# Shaping a Minibinder for a Bacterial AMP-Binding Enzyme Domain

Our target is a bacterial AMP-binding enzyme C-terminal domain-containing protein.

Target sequence: MSVVDRKKDMIKTGGENVASREVEEALYRLPQVSEVAVIGLPHPRWIEAVTAVIVAKPGTPPSEAQVLAHCAQHLAPFKCPKAVVFVEALPKNPSGKLLKRSLRTQFEGLYNVH

Starting binder: GPLSRREQRRIVYEAIRRSKSPRIRRRARRMAERDLFLGTAYLIANAQQAGLPPRLVRRLERVLRELRAEQ

Backbone model:
Amino acid sequence: MSVVDRKKDMIKTGGENVASREVEEALYRLPQVSEVAVIGLPHPRWIEAVTAVIVAKPGTPPSEAQVLAHCAQHLAPFKCPKAVVFVEALPKNPSGKLLKRSLRTQFEGLYNVH
Amino acid sequence: GPLSRREQRRIVYEAIRRSKSPRIRRRARRMAERDLFLGTAYLIANAQQAGLPPRLVRRLERVLRELRAEQ
């Protein structure tokens, strides 16, 4: 993970700052997780909401409740994801770098109220 | 229709009280007092170990969906 990306990988939620890396490291402790990206997405109440995007290992994937419960055991409540999204793969450039901007665009409407 | 926050809390704290695991009761209560959504998720994730009846688990799942929508 590049030193250059550290400052831009902070999520500002409800007046707090959450380092996405801290949440990602907690999620990697789940044995069923293959890959994870934690991003901030637009939210009508929180400005940005912490969101976990997970690729599960083959076999039985974890439920959202299991992921949230794990986070609650290891992180302060404001750092915990408001939602968990399961995907088949994370978007990467040709060199294999994770493209968090693509994920933000893909899921920008996740918290829209209808 | 959707549950009121008072009804949501009542369901969550009923599930805490009925948990047959002292560890799960203590942790779920601490979580729910700080964040009802996270406490609800914890109870669902540990429902089998807590011995929660399926009907109560289904009510907790409804609460989780509603709390997410309210966040």

Every structure and outcome here is a model's prediction rather than an experimental measurement.

## The salt bridge and the third helix

We begin with Arg68Phe. Arg68, on the binder's fourth helix, forms a salt bridge with the target's Glu64. Carrying this swap, the binder is predicted to bind worse than the parent sequence, meaning our best design so far. The model cannot place it reliably on the target. Phenylalanine has no charge to offer a glutamate, so the lost pairing is the likely cost.

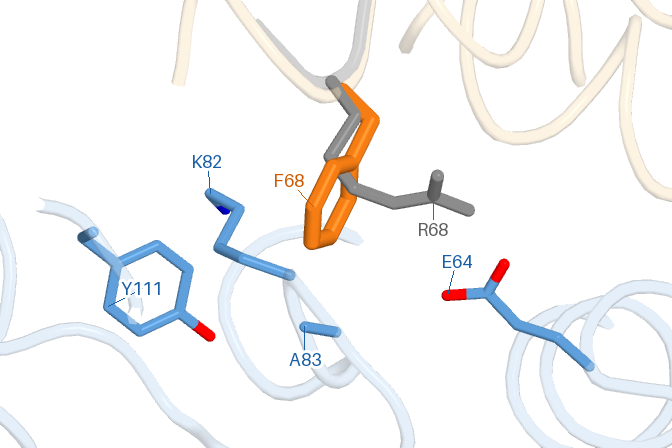
Arg68Phe is overlaid on the parent's pose near target Glu64, Lys82 and Ala83, with the old side chain gray, the new one orange and target residues blue. Here and below, any dashes link polar atoms that lie close in one sampled model; the text follows the consensus of the predictions, so the two can differ.

Now take Ala41Glu, on the binder's third helix, where alanine rests against target Leu68. This variant is expected to engage the target less strongly than the parent does. No dependable bound structure emerges, but pressing a carboxylate against leucine would strip away water without supplying a partner for the charge.

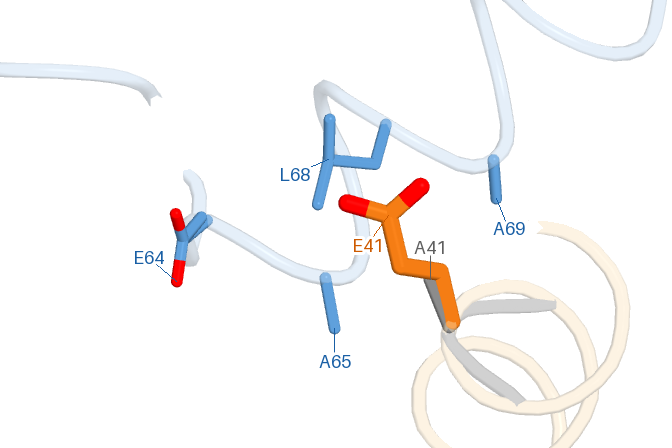
Ala41Glu is laid onto the parent's pose beside target Glu64, Ala65, Leu68 and Ala69.

One turn along, Ala45Leu replaces an alanine that touches target Gln66. Computed against the parent, the outcome is negative for binding. The variant's placement is uncertain; perhaps leucine needs more room than the two helices leave between them.

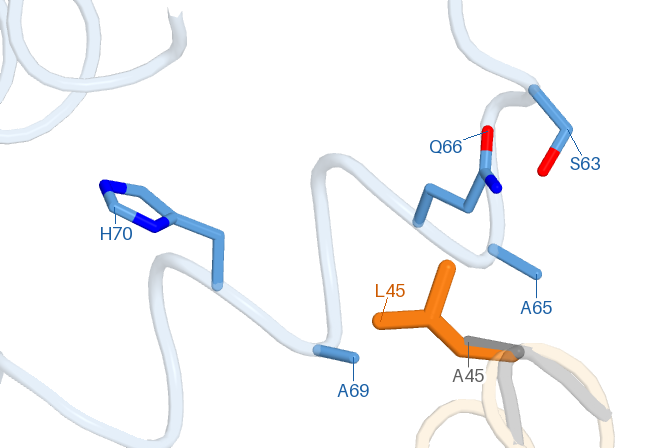
Ala45Leu is superimposed on the parent's pose near target Ala65, Gln66 and Ala69.

## The rim and the central patch

Arg27Glu reverses a charge on the binder's second helix, where the arginine only grazes target Gln73. As a variant of the parent, it is predicted to be a far stronger binder, and it becomes our new parent sequence. The glutamate makes no lasting contact with the target, so contacts don't explain the gain. One possibility is that it steadies its own helix by easing repulsion in an arginine-rich stretch.

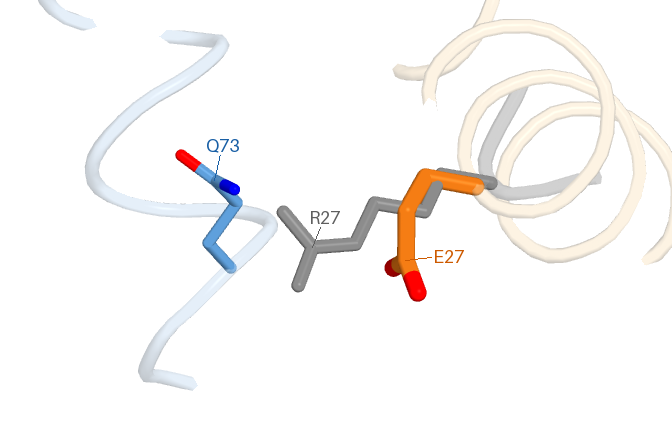
Arg27Glu is shown with target Gln73.

Next is Leu38Ser. This third-helix leucine nestles against target Ala72, Pro77 and Cys80. When we evaluate binding in the model, the swap hurts badly. We get no trustworthy complex, and small, polar serine probably cannot cover the nonpolar patch as leucine does.

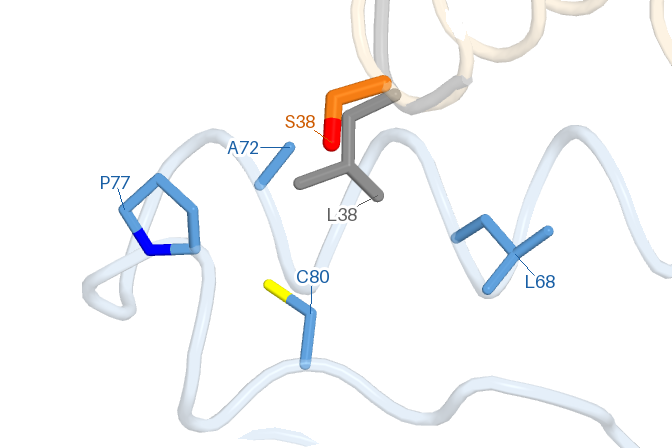
Leu38Ser is placed on the parent's pose among target Leu68, Ala72, Pro77 and Cys80.

With Ala45Ile we return to an alanine that, in the current parent, touches target Ala65 and Gln66. Carrying isoleucine, the binder is severely impaired in predicted binding. Its contacts cannot be read with confidence. Leucine and isoleucine are both hydrophobic and both larger than alanine, which suggests a limit on size here.

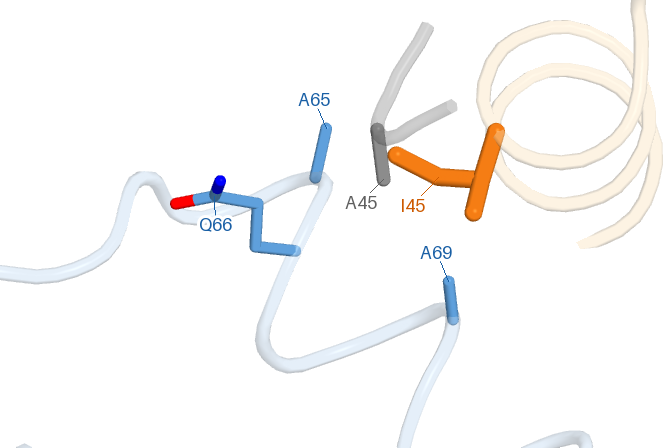
Ala45Ile appears beside target Ala65, Gln66 and Ala69.

## The fourth helix

Glu70Asp shortens an acidic side chain near the binder's end, one that just brushes target Arg45. This variant is modelled to engage the target more strongly than the parent does, so we carry it forward alongside Arg27Glu. Aspartate keeps the negative charge and makes the same glancing contact, which leaves the gain without a clear structural explanation.

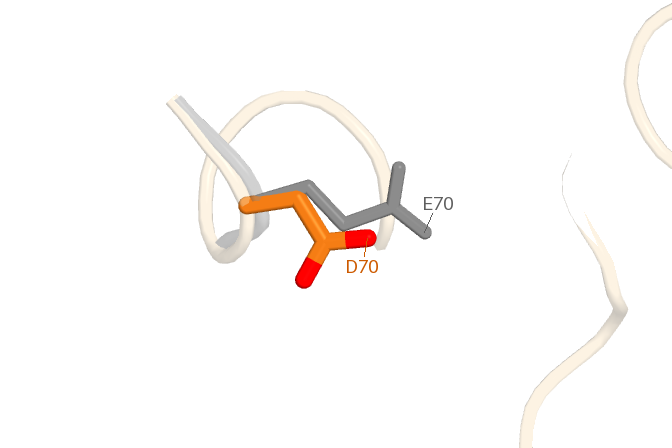
Glu70Asp is shown with no target residue close enough to be drawn.

Arg68Glu reverses the charge on the binder's side of the salt bridge to target Glu64. Against the parent, the computed outcome is strongly negative for binding. The model settles on no firm arrangement. Two glutamates would likely repel, and like phenylalanine before it, this swap removes the positive partner.

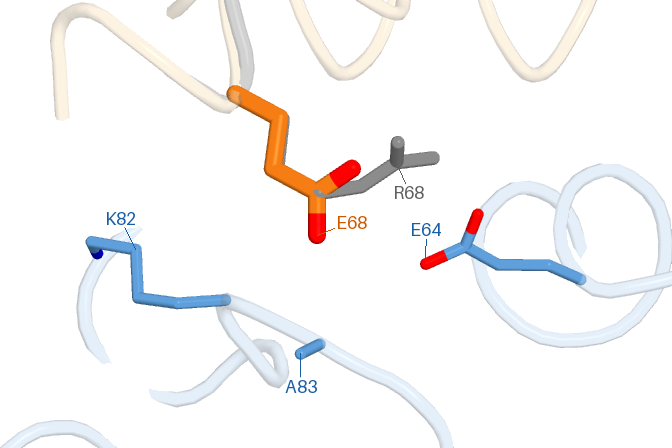
Arg68Glu is overlaid on the parent's pose near target Glu64, Lys82 and Ala83.

## Along the target's helix

Ala41Gln puts a neutral amide where the binder's alanine meets target Leu68. As a variant of the parent, it is predicted to be a far weaker binder. It has no reliable docked position. Since glutamine is uncharged, charge alone seems unlikely to explain the earlier glutamate result.

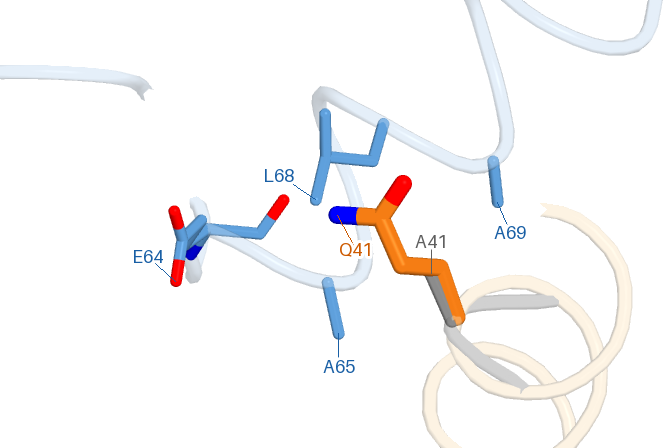
Ala41Gln is laid onto the parent's pose beside target Glu64, Ala65, Leu68 and Ala69.

What about Ala41Met, which offers that same target leucine a flexible, nonpolar neighbour? Evaluated in the model, it greatly hurts binding. Again the complex is uncertain. Charged, polar and nonpolar replacements all lose here, and the simplest inference is that each is too big.

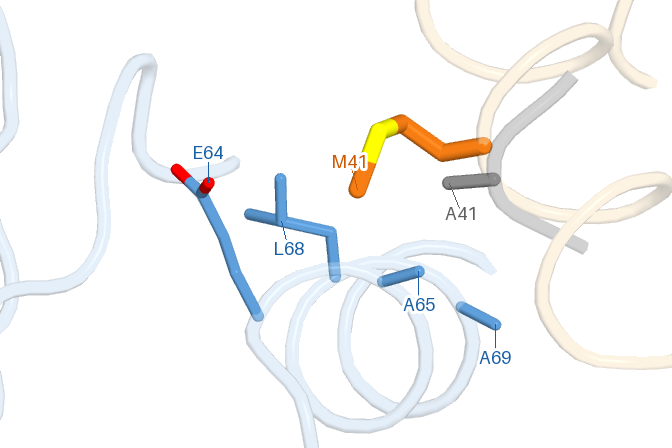
Ala41Met is shown with target Glu64, Ala65, Leu68 and Ala69.

On the binder's second helix, Met31Trp replaces a methionine lying against target Ala72 and Gln73. Carrying tryptophan, the binder is expected to bind far worse than the parent. No convincing placement results, plausibly because the broad, rigid ring cannot fit where a flexible chain does.

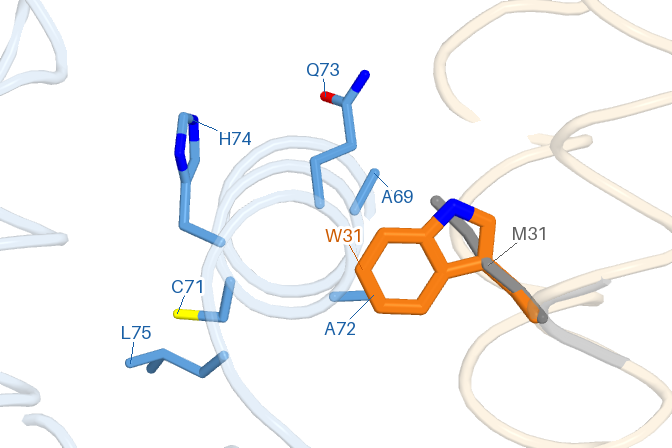
Met31Trp is superimposed on the parent's pose near target Ala69, Ala72, Gln73 and His74.

Leu38Ser now comes up on the parent that includes Asp70, with the leucine still touching target Ala72, Pro77 and Cys80. The variant is predicted to engage the target far less strongly than the parent does. As before, the model cannot position it securely, presumably for want of the same nonpolar packing.

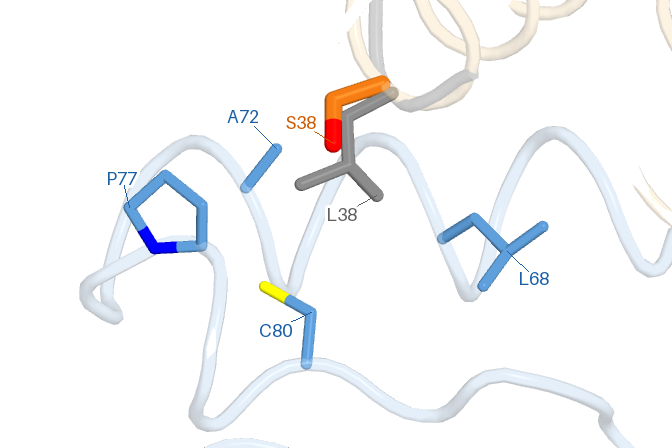
Leu38Ser is overlaid on this parent's pose with target Leu68, Ala72, Pro77 and Cys80.

Met31Ile puts a branched side chain in place of the methionine that meets target Ala72 and Gln73. The computed outcome is strongly positive for binding, and this swap joins the parent sequence. Ile31 keeps only the Ala72 contact, and elsewhere binder Gln71 loses its backbone hydrogen bond to target His43. Added contacts are therefore not the explanation. A compact, less flexible side chain may simply sit more neatly on the target's alanine than methionine or tryptophan can.

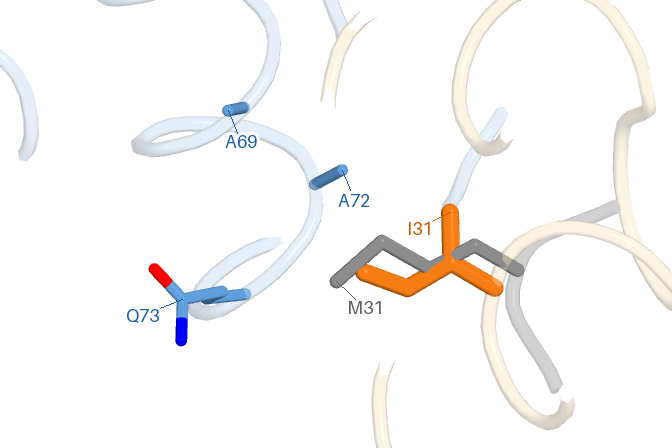
Met31Ile appears beside target Ala69, Ala72 and Gln73.

Then we have Leu38Arg. In this parent, the binder's leucine reaches target Leu68 as well as Ala72, Pro77 and Cys80. The variant is predicted to be a much weaker binder, and its bound geometry is unresolved. Arginine has the length that serine lacks but brings a charge, so this patch seems to need bulk that is nonpolar.

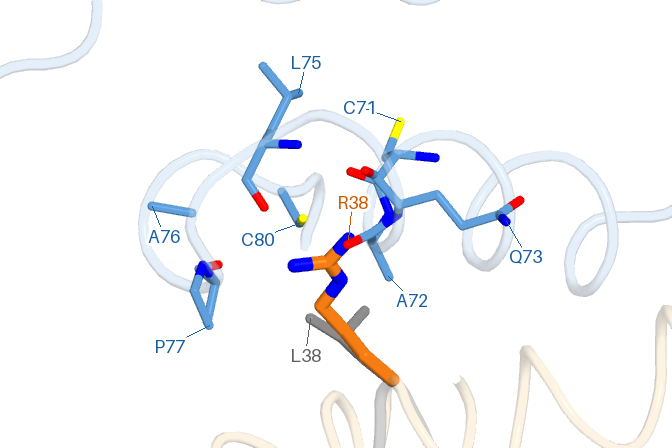
Leu38Arg is placed on the parent's pose near target Ala72, Leu75, Pro77 and Cys80.

## The tail and the helical face

Gln71Trp changes the binder's terminal residue, which leans on target Lys82. In the model, it neither helps nor hurts binding appreciably, so the parent keeps glutamine. Tryptophan retains that contact and adds target Trp46, while binder Asp70 loses a backbone hydrogen bond to target Arg45. The gain and the loss may cancel.

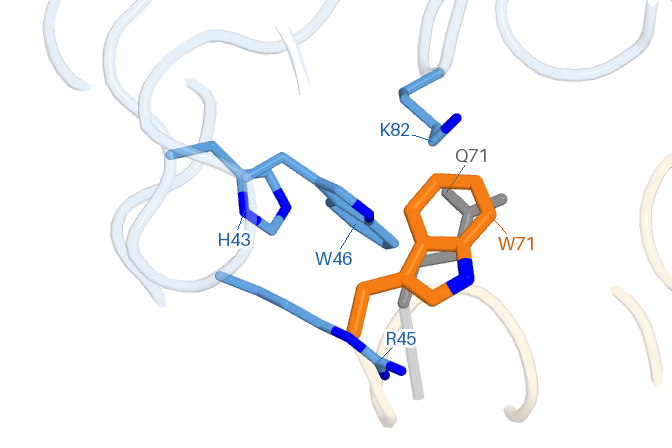
Gln71Trp is shown with target His43, Arg45, Trp46 and Lys82.

Back on the binder's third helix, Ile44Arg replaces an isoleucine that covers target Ala65. Carrying arginine, the binder is heavily impaired in predicted binding relative to the parent. We have no reliable contacts to inspect, but an alanine's methyl group offers little to a charged side chain.

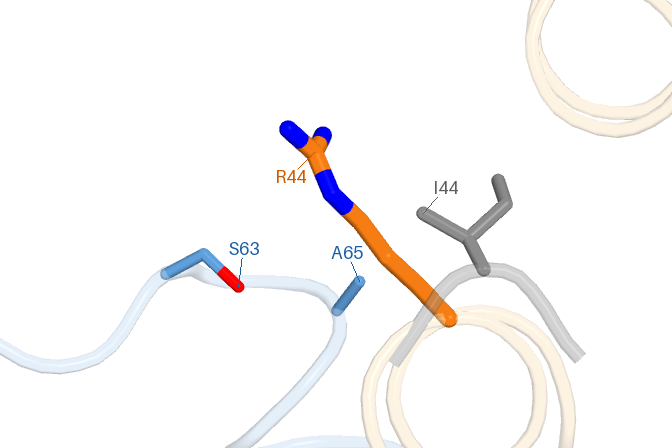
Ile44Arg is laid onto the parent's pose near target Ser63 and Ala65.

Ile44His brings a ring to that same contact with target Ala65. This variant is expected to engage the target far less strongly than the parent does. Its placement is doubtful too. Histidine and arginine are both more polar than isoleucine and differently shaped, so both probably spoil a snug hydrophobic fit.

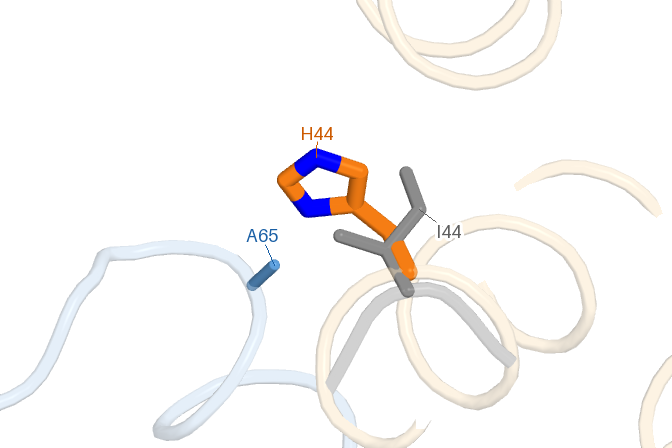
Ile44His appears beside target Ala65.

Arg30Leu alters a second-helix arginine that only skims target Ala72 and Gln73. Computed against the parent, the outcome is essentially flat, and the arginine stays. Leucine finds no persistent contact, suggesting that this position contributes little directly. Notice also that removing a positive charge from this helix is not always enough to help.

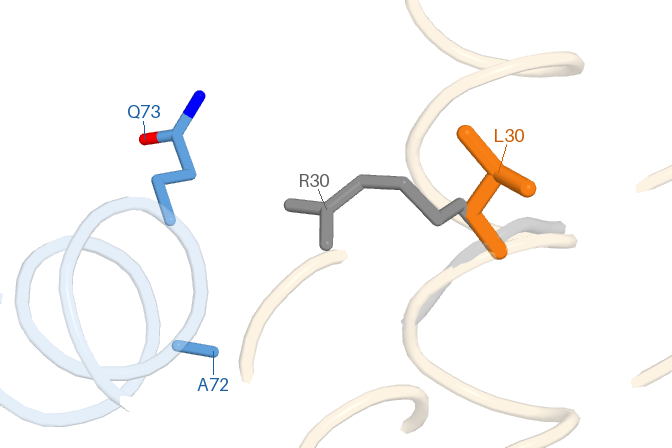
Arg30Leu is shown with target Ala72 and Gln73.

Tyr42Phe removes the hydroxyl from a third-helix ring that lies across target Ala69 and Gln73. As a variant of the parent, it is predicted to bind about equally well, and we keep tyrosine. Phenylalanine touches the same residues, so the ring appears to do the work.

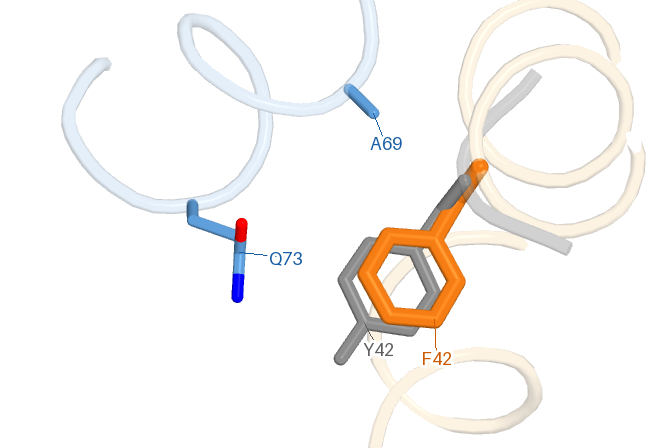
Tyr42Phe appears with target Ala69 and Gln73.

## The whole interface

The best design in the series is Arg27Glu+Met31Ile+Glu70Asp. It is predicted to bind far better than the starting binder, and its interface is modelled with confidence.

Its sequence: GPLSRREQRRIVYEAIRRSKSPRIRREARRIAERDLFLGTAYLIANAQQAGLPPRLVRRLERVLRELRADQ

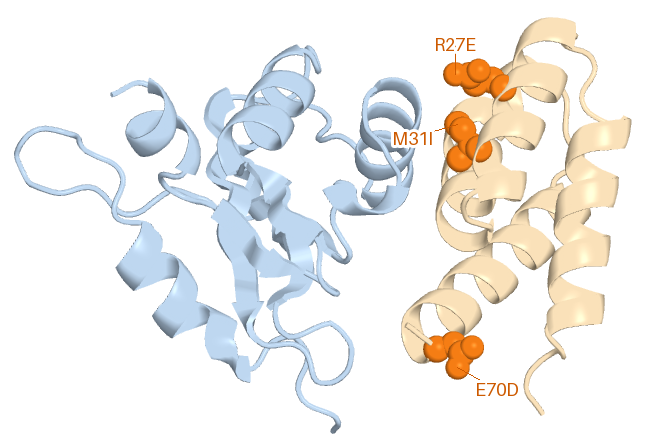
The whole final complex shows the target in pale blue and the binder in pale orange, with the side chains of Arg27Glu+Met31Ile+Glu70Asp as orange spheres.

So what does this target want? The predictions favor a close-fitting, mostly nonpolar face along its helix from Glu64 to Gln73, extending to Pro77 and Cys80. On the binder, that means hydrophobic Leu38 at the centre, Ile44 over target Ala65, compact Ile31 against target Ala72, and small alanines at 41 and 45. Either tyrosine or phenylalanine serves at 42. Binder Arg34 and Asp35 also rest on target Pro77, though no variant tests them.

Around that face, the predictions favor positively charged binder Arg68, which pairs with target Glu64 and, in the final design, hydrogen bonds to the backbone of target Lys82. They also prefer glutamate at binder position 27 and aspartate at 70, for reasons the contacts leave open, while 30 and 71 tolerate the swaps tried.

They steer us away from larger side chains at binder positions 41 and 45, polar or charged ones at 38 and 44, tryptophan at 31, and loss of the positive charge at 68.